Student: The target is the DUF2783 domain-containing protein from Halieaceae: MNETLEFADLEQVYDLLAEAIDQVGPERETLLLAKLSLLLAHHIPDISLVSEAIATALANCDTAESIGRPGPDL

The starting nanobody, numbered sequentially along its chain, is: EVQLVESGGGLVQPGGSLRLSCAASGRTSGTRTVGWFRQAPGKGRELVASIFTRFGFTYYPDSVEGRFTISRDNAKRMVYLQMNSLRAEDTAVYYCAARRPGSPPGEYDYWGQGTQVTVSS

Folding the sequences together gives this model.
Amino acid sequence: MNETLEFADLEQVYDLLAEAIDQVGPERETLLLAKLSLLLAHHIPDISLVSEAIATALANCDTAESIGRPGPDL
Amino acid sequence: EVQLVESGGGLVQPGGSLRLSCAASGRTSGTRTVGWFRQAPGKGRELVASIFTRFGFTYYPDSVEGRFTISRDNAKRMVYLQMNSLRAEDTAVYYCAARRPGSPPGEYDYWGQGTQVTVSS
């Protein structure tokens, strides 16, 4: 399947993630996200897709200016 | 509440570039997403870029991927849309929009008044 989430559904995932991180607290954020990443990847039967997603995520972490700087919301 | 004002639109030749600016003011803290939308004559409103403010994650639909870049400057309370390799089909009114916590996904609460981008020979 080459379907992806509709943008509105991706925004729903974002809201759920933000709320889950708030619930577990910043100290357990990394644990939550690591567990979630593997749960989701388990359902993707193409290692190339998962590997590409990891590479993309790494690139975004290295480009702080394109992601925005830490600080208040807009 | 939040006020958004777009600027930077204009007339440009195909293959050219423009940078749109969105100035935000008011109570901007807590904004979940900021996005750029466009609406061409006789067509519906289409998302062309968004930034998920908590993580800085950016999203682009296929129609503009690789050509448009959203960015922000928190010190100036500005959001930008860099548009490269412009095509005639990019001609539209471009809107900056913001979504807050509690609003349904895909529904944006605050909109600017729009800035016209015209791509023609």

Tutor: Every structure and binding effect we discuss is a computational prediction, not a measurement.

Student: The first variant combines Y59F and Y108I. The binder's Y59, in CDR2, rests against target F7, and its Y108, in CDR3, touches and hydrogen-bonds to target E11. Is predicted binding increased, decreased or unchanged?

Tutor: Essentially unchanged, so we keep the starting design. F59 reaches target L10 as well as F7, while I108 has no lasting contact. A gain may offset a loss, but the pairing hides their separate effects.

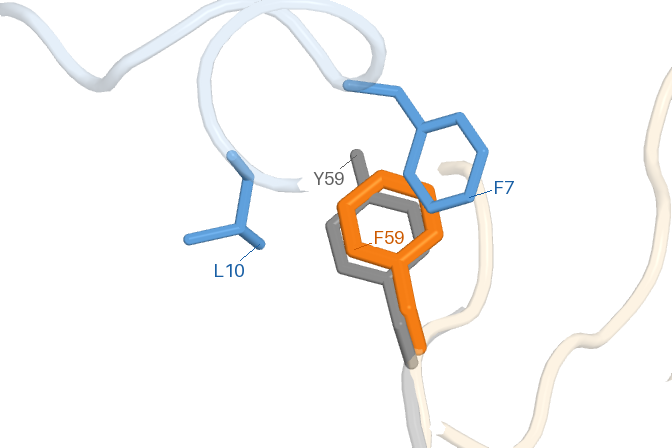
Y59F beside target F7 and L10, with the old side chain gray, the new one orange and target residues blue. Throughout, dashed lines are the polar contacts of just the one model drawn; only those that persist from model to model count as bonds in the text.

Student: The binder's T33, in CDR1, hydrogen-bonds to target E11. Is T33Y predicted to be affinity-enhancing, affinity-reducing or affinity-neutral?

Tutor: Affinity-reducing. The binder can no longer be placed reliably on the target. Tyrosine still offers a hydroxyl, but on a large ring that probably cannot fit where threonine sits.

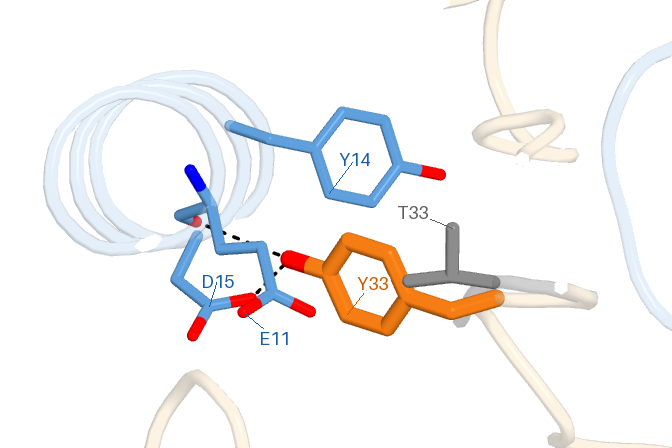
T33Y with target E11, Y14 and D15.

Student: Would G30S with Y59F be a step backward? Binder G30, in CDR1, only grazes target D73, and Y59 lies against target F7.

Tutor: No, the prediction is more like standing still. The binder shifts, S30 makes no consistent contact, and F59 again touches F7 and L10. The hydroxyl of Y59 seems dispensable.

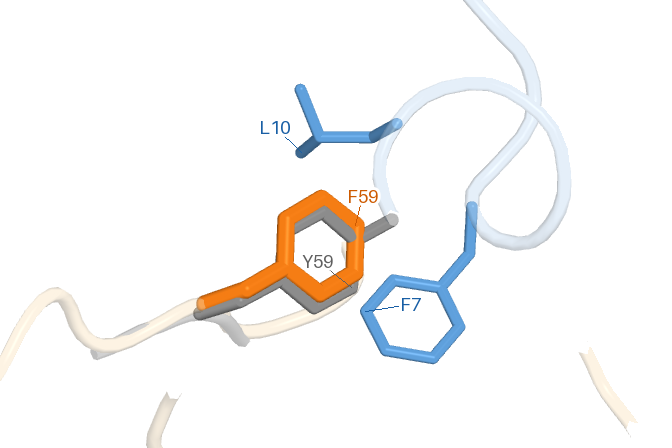
Y59F with target F7 and L10.

Student: Next come Y59E and P105L. Binder Y59 contacts target F7, and P105, in CDR3, sits against target A8, E11 and Q12. Does the variant retain, exceed or fall short of the predicted binding of the best design so far?

Tutor: It falls short, with no dependable model of the complex. Glutamate may be poorly suited to the hydrophobic F7, or leucine may crowd the target helix. Either could be responsible.

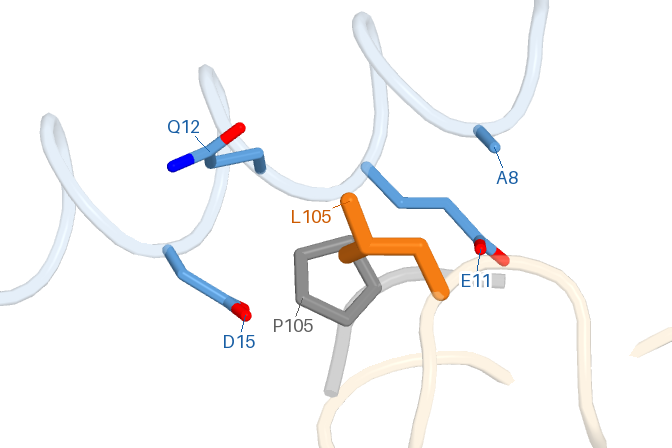
P105L with target A8, E11, Q12 and D15.

Student: The binder's R99, in CDR3, lies against target E11 and forms salt bridges with E11 and D15. How would you classify the effect of R99D?

Tutor: Predicted binding is decreased, and the binder's placement becomes uncertain. Aspartate puts a negative charge where arginine paired with acidic side chains, so attraction probably turns into repulsion.

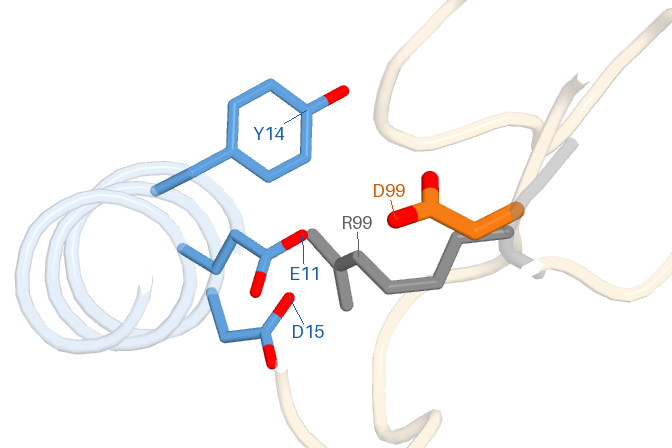
R99D with target E11, Y14 and D15.

Student: How would you categorise Y59M, which replaces the binder's ring against target F7 with a flexible chain?

Tutor: Affinity-neutral, as modelled. M59 touches both F7 and L10, as phenylalanine does. This suggests that hydrophobic bulk is enough here, whether or not it is aromatic.

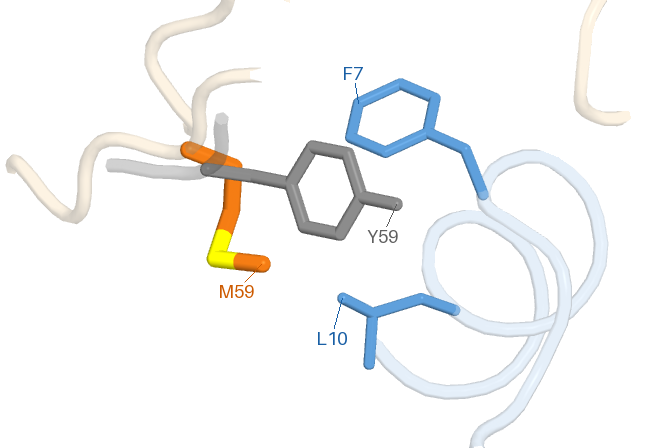
Y59M with target F7 and L10.

Student: Would G30L with R99I be a step backward? Binder G30 brushes target D73, and R99 pairs with target E11 and D15.

Tutor: Yes, predicted binding worsens, and no trustworthy arrangement emerges. Isoleucine cannot form salt bridges, so losing arginine is a likely cause, as with R99D, though G30L may contribute.

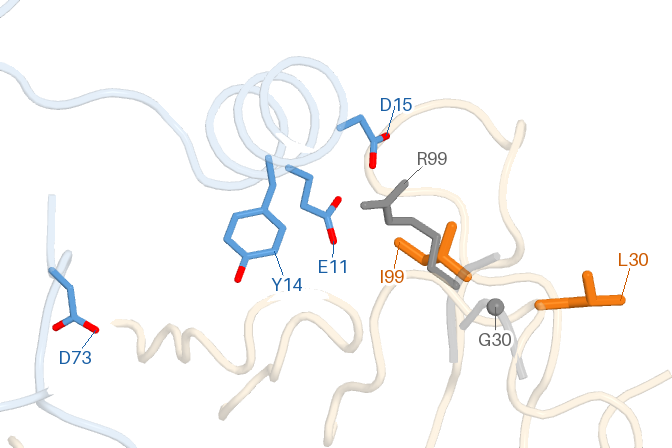
R99I and G30L with target E11, Y14, D15 and D73.

Student: The binder's T53, in CDR2, makes a backbone hydrogen bond to target Y14. How does T53V compare with the best design so far?

Tutor: It exceeds it in predicted binding, so T53V is carried forward. V53 keeps the backbone bond and now meets L74, at the end of the target's tail. Valine has threonine's shape with a methyl in place of the hydroxyl, which plausibly suits that leucine better.

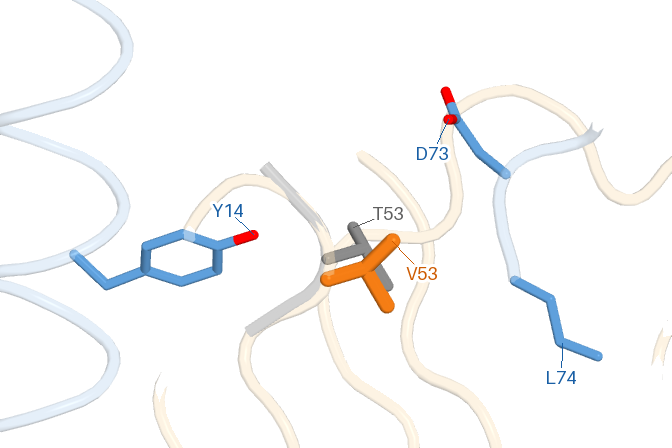
T53V with target Y14, D73 and L74.

Student: Now T28Y with V53F. Binder T28, in CDR1, has no regular partner in the current model, while V53 bonds to target Y14 through its backbone and touches L74. Is binding increased, decreased or unchanged?

Tutor: Decreased, in the prediction. Y28 finds no partner either. F53 keeps the backbone bond, but the binder moves, and both position 53 and framework V79 lose L74. The ring may be too bulky, although T28Y is not ruled out.

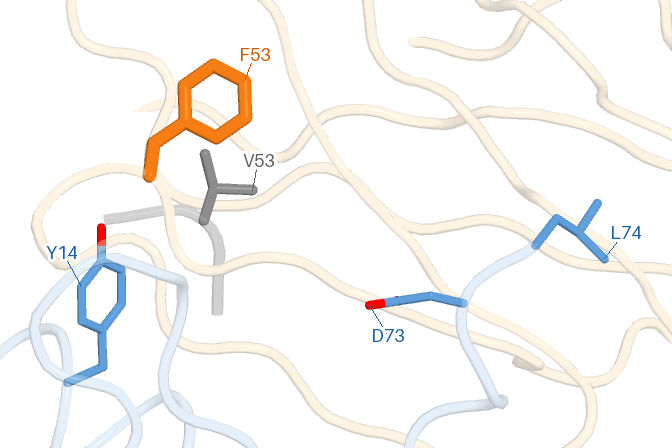
V53F with target Y14, D73 and L74.

Student: What category fits T31V with V53S? Binder T31, in CDR1, and V53 both touch target L74, and V53 has its backbone bond to Y14.

Tutor: Affinity-reducing, by prediction. V31 only skims target D73. S53 still touches L74 but loses the Y14 bond, and binder R54 loses its hydrogen bond to the backbone of target A18. Perhaps a branched residue at 53 steadies CDR2, but the mutations are not separated.

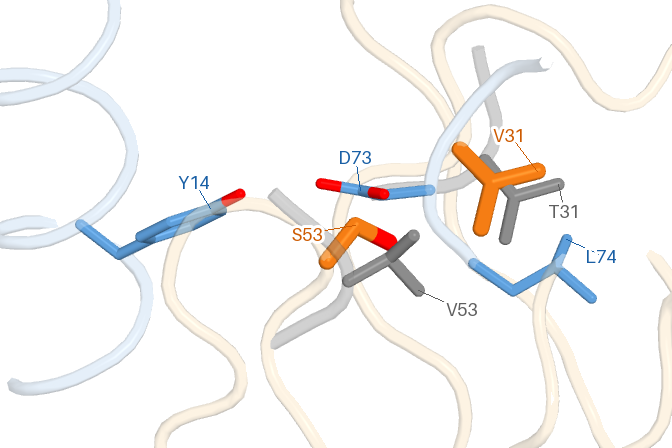
V53S and T31V with target Y14, D73 and L74.

Student: Would R32N with F57I be a step backward? Binder R32, in CDR1, lies against target Y14, bonds to it through the backbone and forms a salt bridge with D15. Binder F57, in CDR2, touches target L10.

Tutor: Yes, predicted binding worsens greatly, and the complex cannot be modelled with confidence. Asparagine lacks arginine's charge and reach, and isoleucine lacks the broad ring, so electrostatic and hydrophobic contacts may suffer together.

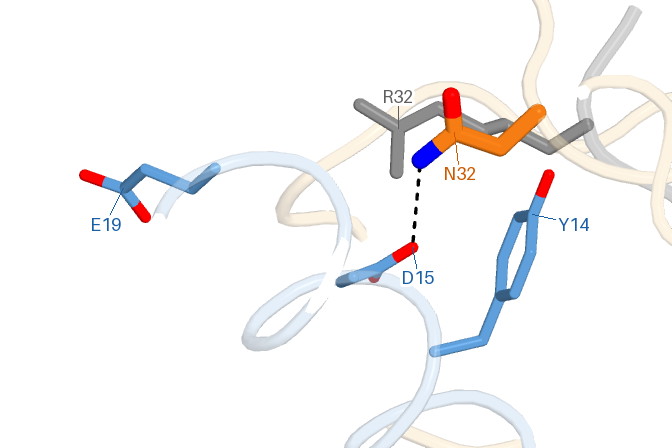
R32N with target Y14, D15 and E19.

Student: In the binder's CDR1, S29 has no persistent contact and T33 hydrogen-bonds to target E11. Does S29A with T33S retain, exceed or fall short of the best design so far?

Tutor: It exceeds it in the prediction, and both mutations stay. S33 keeps the E11 bond, A29 just reaches target D73, and binder R77 picks up L74 while V53 lets it go. A small hydroxyl-bearing residue seems to suit 33, but neither mutation can take the credit alone.

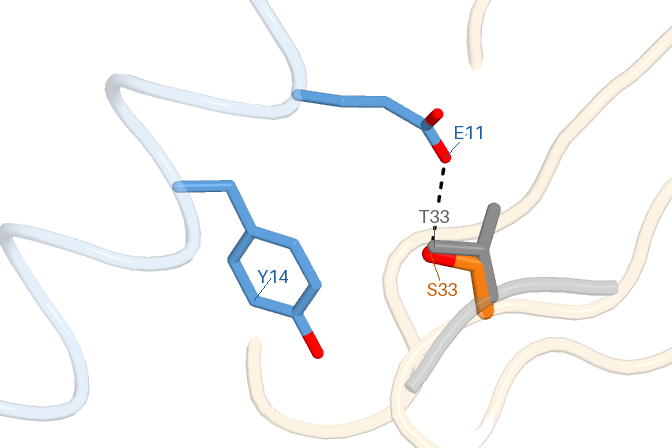
T33S with target E11 and Y14.

Student: The binder's R100, in CDR3, makes no stable contact with the target. How would you classify R100P?

Tutor: Predicted binding is about unchanged, so it is not adopted. P100 also stays clear of the target. Binder F55 gains target A18, while R32 stops packing against Y14 and R77 leaves L74. Unlike R99, this arginine has no acidic partner to lose, which may explain the tolerance.

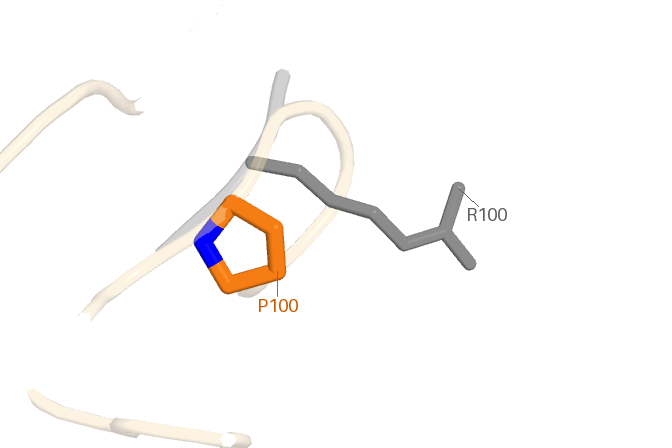
R100P, with no target residue near enough to be drawn.

Student: Binder R54, in CDR2, lies along target Y14 and A18, bonds to Y14 through its own backbone and to the backbone of A18, and forms a salt bridge with D22. How would you categorise R54Y?

Tutor: It is modelled as affinity-reducing. Y54 keeps the Y14 contacts, touches target I21 and hydrogen-bonds to E29, but gives up A18 and D22, and binder R77 loses L74. The new contacts apparently cannot replace arginine's charge pairing and its bond to A18.

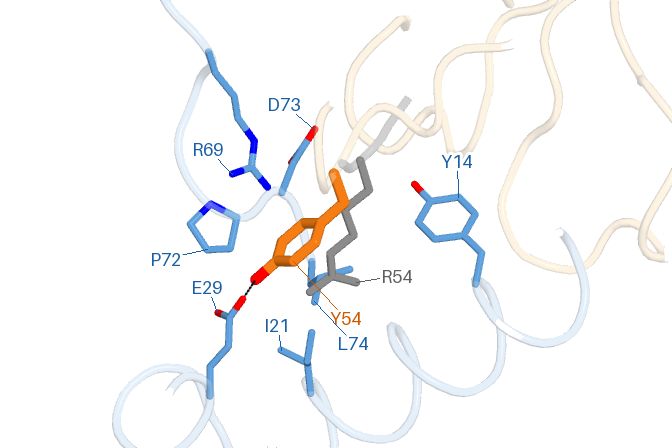
R54Y with target Y14, I21, E29 and the nearby tail.

Student: Would Y108V be a step backward? The binder's Y108 touches target E11 and hydrogen-bonds to it.

Tutor: Yes, computed binding worsens. V108 has no lasting contact, the binder shifts, and its F57 and R77 lose target L10 and L74, respectively. Valine is short and lacks a hydroxyl. Yet Y108I loses the same bond and is neutral alongside Y59F, so the cost seems to depend on the replacement or its surroundings.

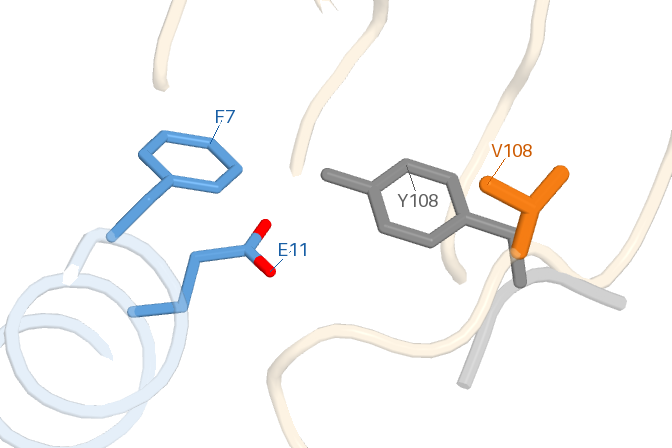
Y108V with target F7 and E11.

Student: Take I51L with P105G. Binder I51, in CDR2, has no steady partner on the target, and P105 rests on target E11 and Q12. Where does this variant stand against the best design so far?

Tutor: It exceeds its predicted binding, and both mutations are kept. L51 still has no partner, G105 only brushes A8, E11 and Q12, and binder F55 gains target A18. These contacts do not clearly explain the improvement. Either mutation might let its loop settle more comfortably.

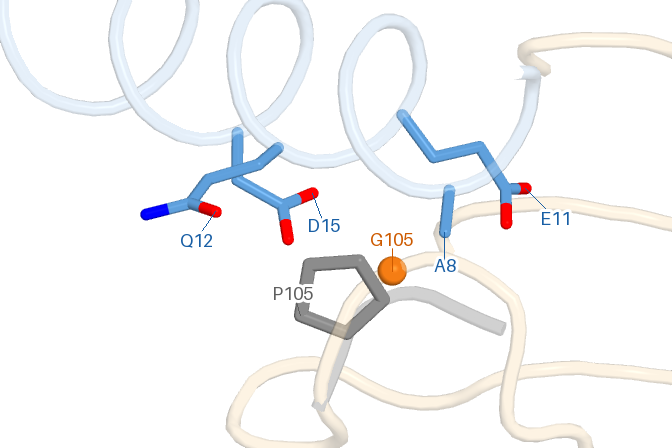
P105G with target A8, E11, Q12 and D15.

Student: Binder G56, in CDR2, has no regular contact, and Y59 now lies against target F7 and L10. Does G56K with Y59D leave binding increased, decreased or unchanged?

Tutor: Decreased, as predicted here. K56 reaches target E65, but D59 hardly meets F7 and L10. A short, charged side chain probably covers that hydrophobic patch poorly, though replacing glycine could also strain the loop.

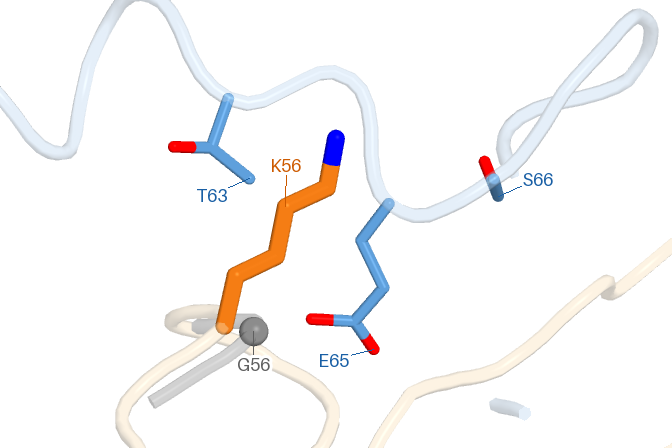
G56K with target T63, E65 and S66.

Student: How would you categorise S50N with R54Y? Binder S50, in CDR2, touches target F7. R54 holds target Y14, A18 and D22, and now shares a backbone hydrogen bond with G71.

Tutor: Strongly affinity-reducing, in the prediction. N50 still touches F7. Y54 keeps Y14 and G71 and lies against A18 and I21, but the D22 salt bridge and A18 hydrogen bond disappear. Binder G30 gains a backbone bond with target P72, while V53 loses D73 and F55 loses A18. R54Y is unfavorable alone, and asparagine may add crowding near F7.

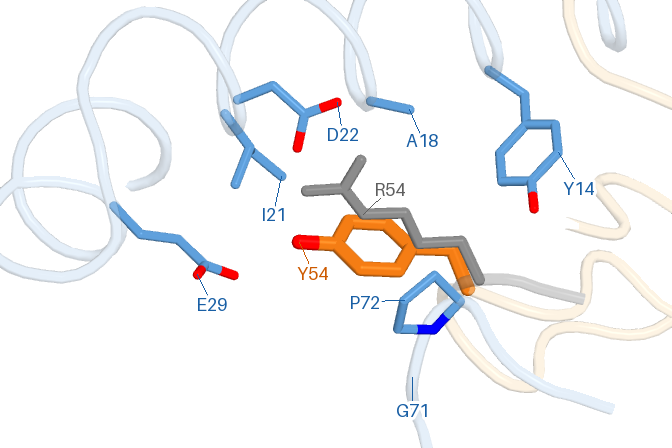
R54Y with target Y14, A18, I21, D22 and G71.

Student: Would V34Y with Y108I be a step backward? Binder V34, in CDR1, contacts target L74, and Y108 hydrogen-bonds to target E11.

Tutor: Yes, predicted binding worsens sharply, leaving no credible placement. Since Y108I is tolerated alongside Y59F, a bulky tyrosine at 34 is a reasonable suspect, but the mutations may act together.

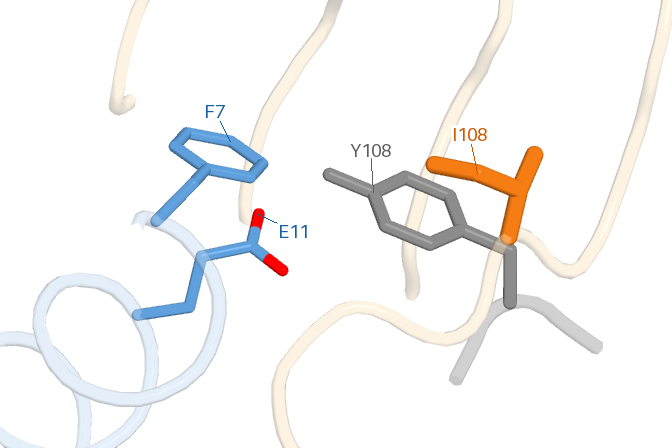
Y108I with target F7 and E11.

Student: Which design comes out best overall?

Tutor: The one carrying S29A, T33S, I51L, T53V and P105G. Its predicted binding is far better than the start's, though its modelled interface is only moderately confident. Its sequence is: EVQLVESGGGLVQPGGSLRLSCAASGRTAGTRSVGWFRQAPGKGRELVASLFVRFGFTYYPDSVEGRFTISRDNAKRMVYLQMNSLRAEDTAVYYCAARRPGSPGGEYDYWGQGTQVTVSS

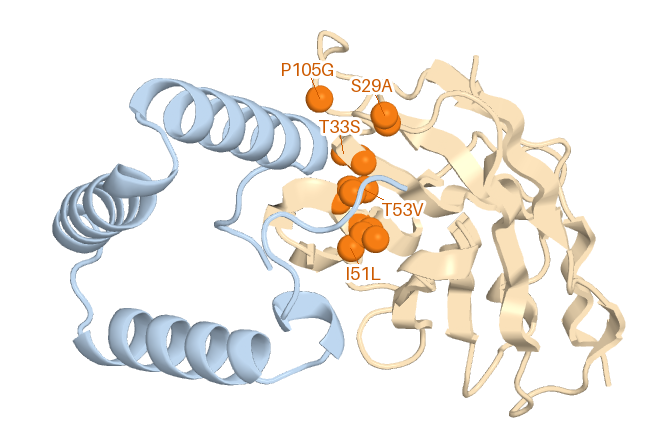
The whole final complex, with the target pale blue, the binder pale orange and side chains that differ from the start as orange spheres.

Student: What does this target want from a binder?

Tutor: The predictions favor hydrophobic cover along the target's helix, from F7 and L10 through Y14 to I21, supplied chiefly by binder F52, F55, F57 and Y59, with L47 and S50 also against F7. Position 59 accepts phenylalanine or methionine too.

They favor positive partners for the helix's acids: binder R99 for E11 and D15, R32 for D15, and R54 for D22. Target E11 also takes hydrogen bonds from binder S33, Y108 and the backbone of G106, while Y14 bonds to the backbones of binder residues 32, 53 and 54. Near the target's tail, compact side chains such as binder V34, V53 and V79 appear to fit.

The predictions argue against replacing those arginines, putting tyrosine at 33 or shortening Y108 to valine. On the weaker evidence of paired mutations, they also disfavor acids at 59 and large rings at 34 or 53.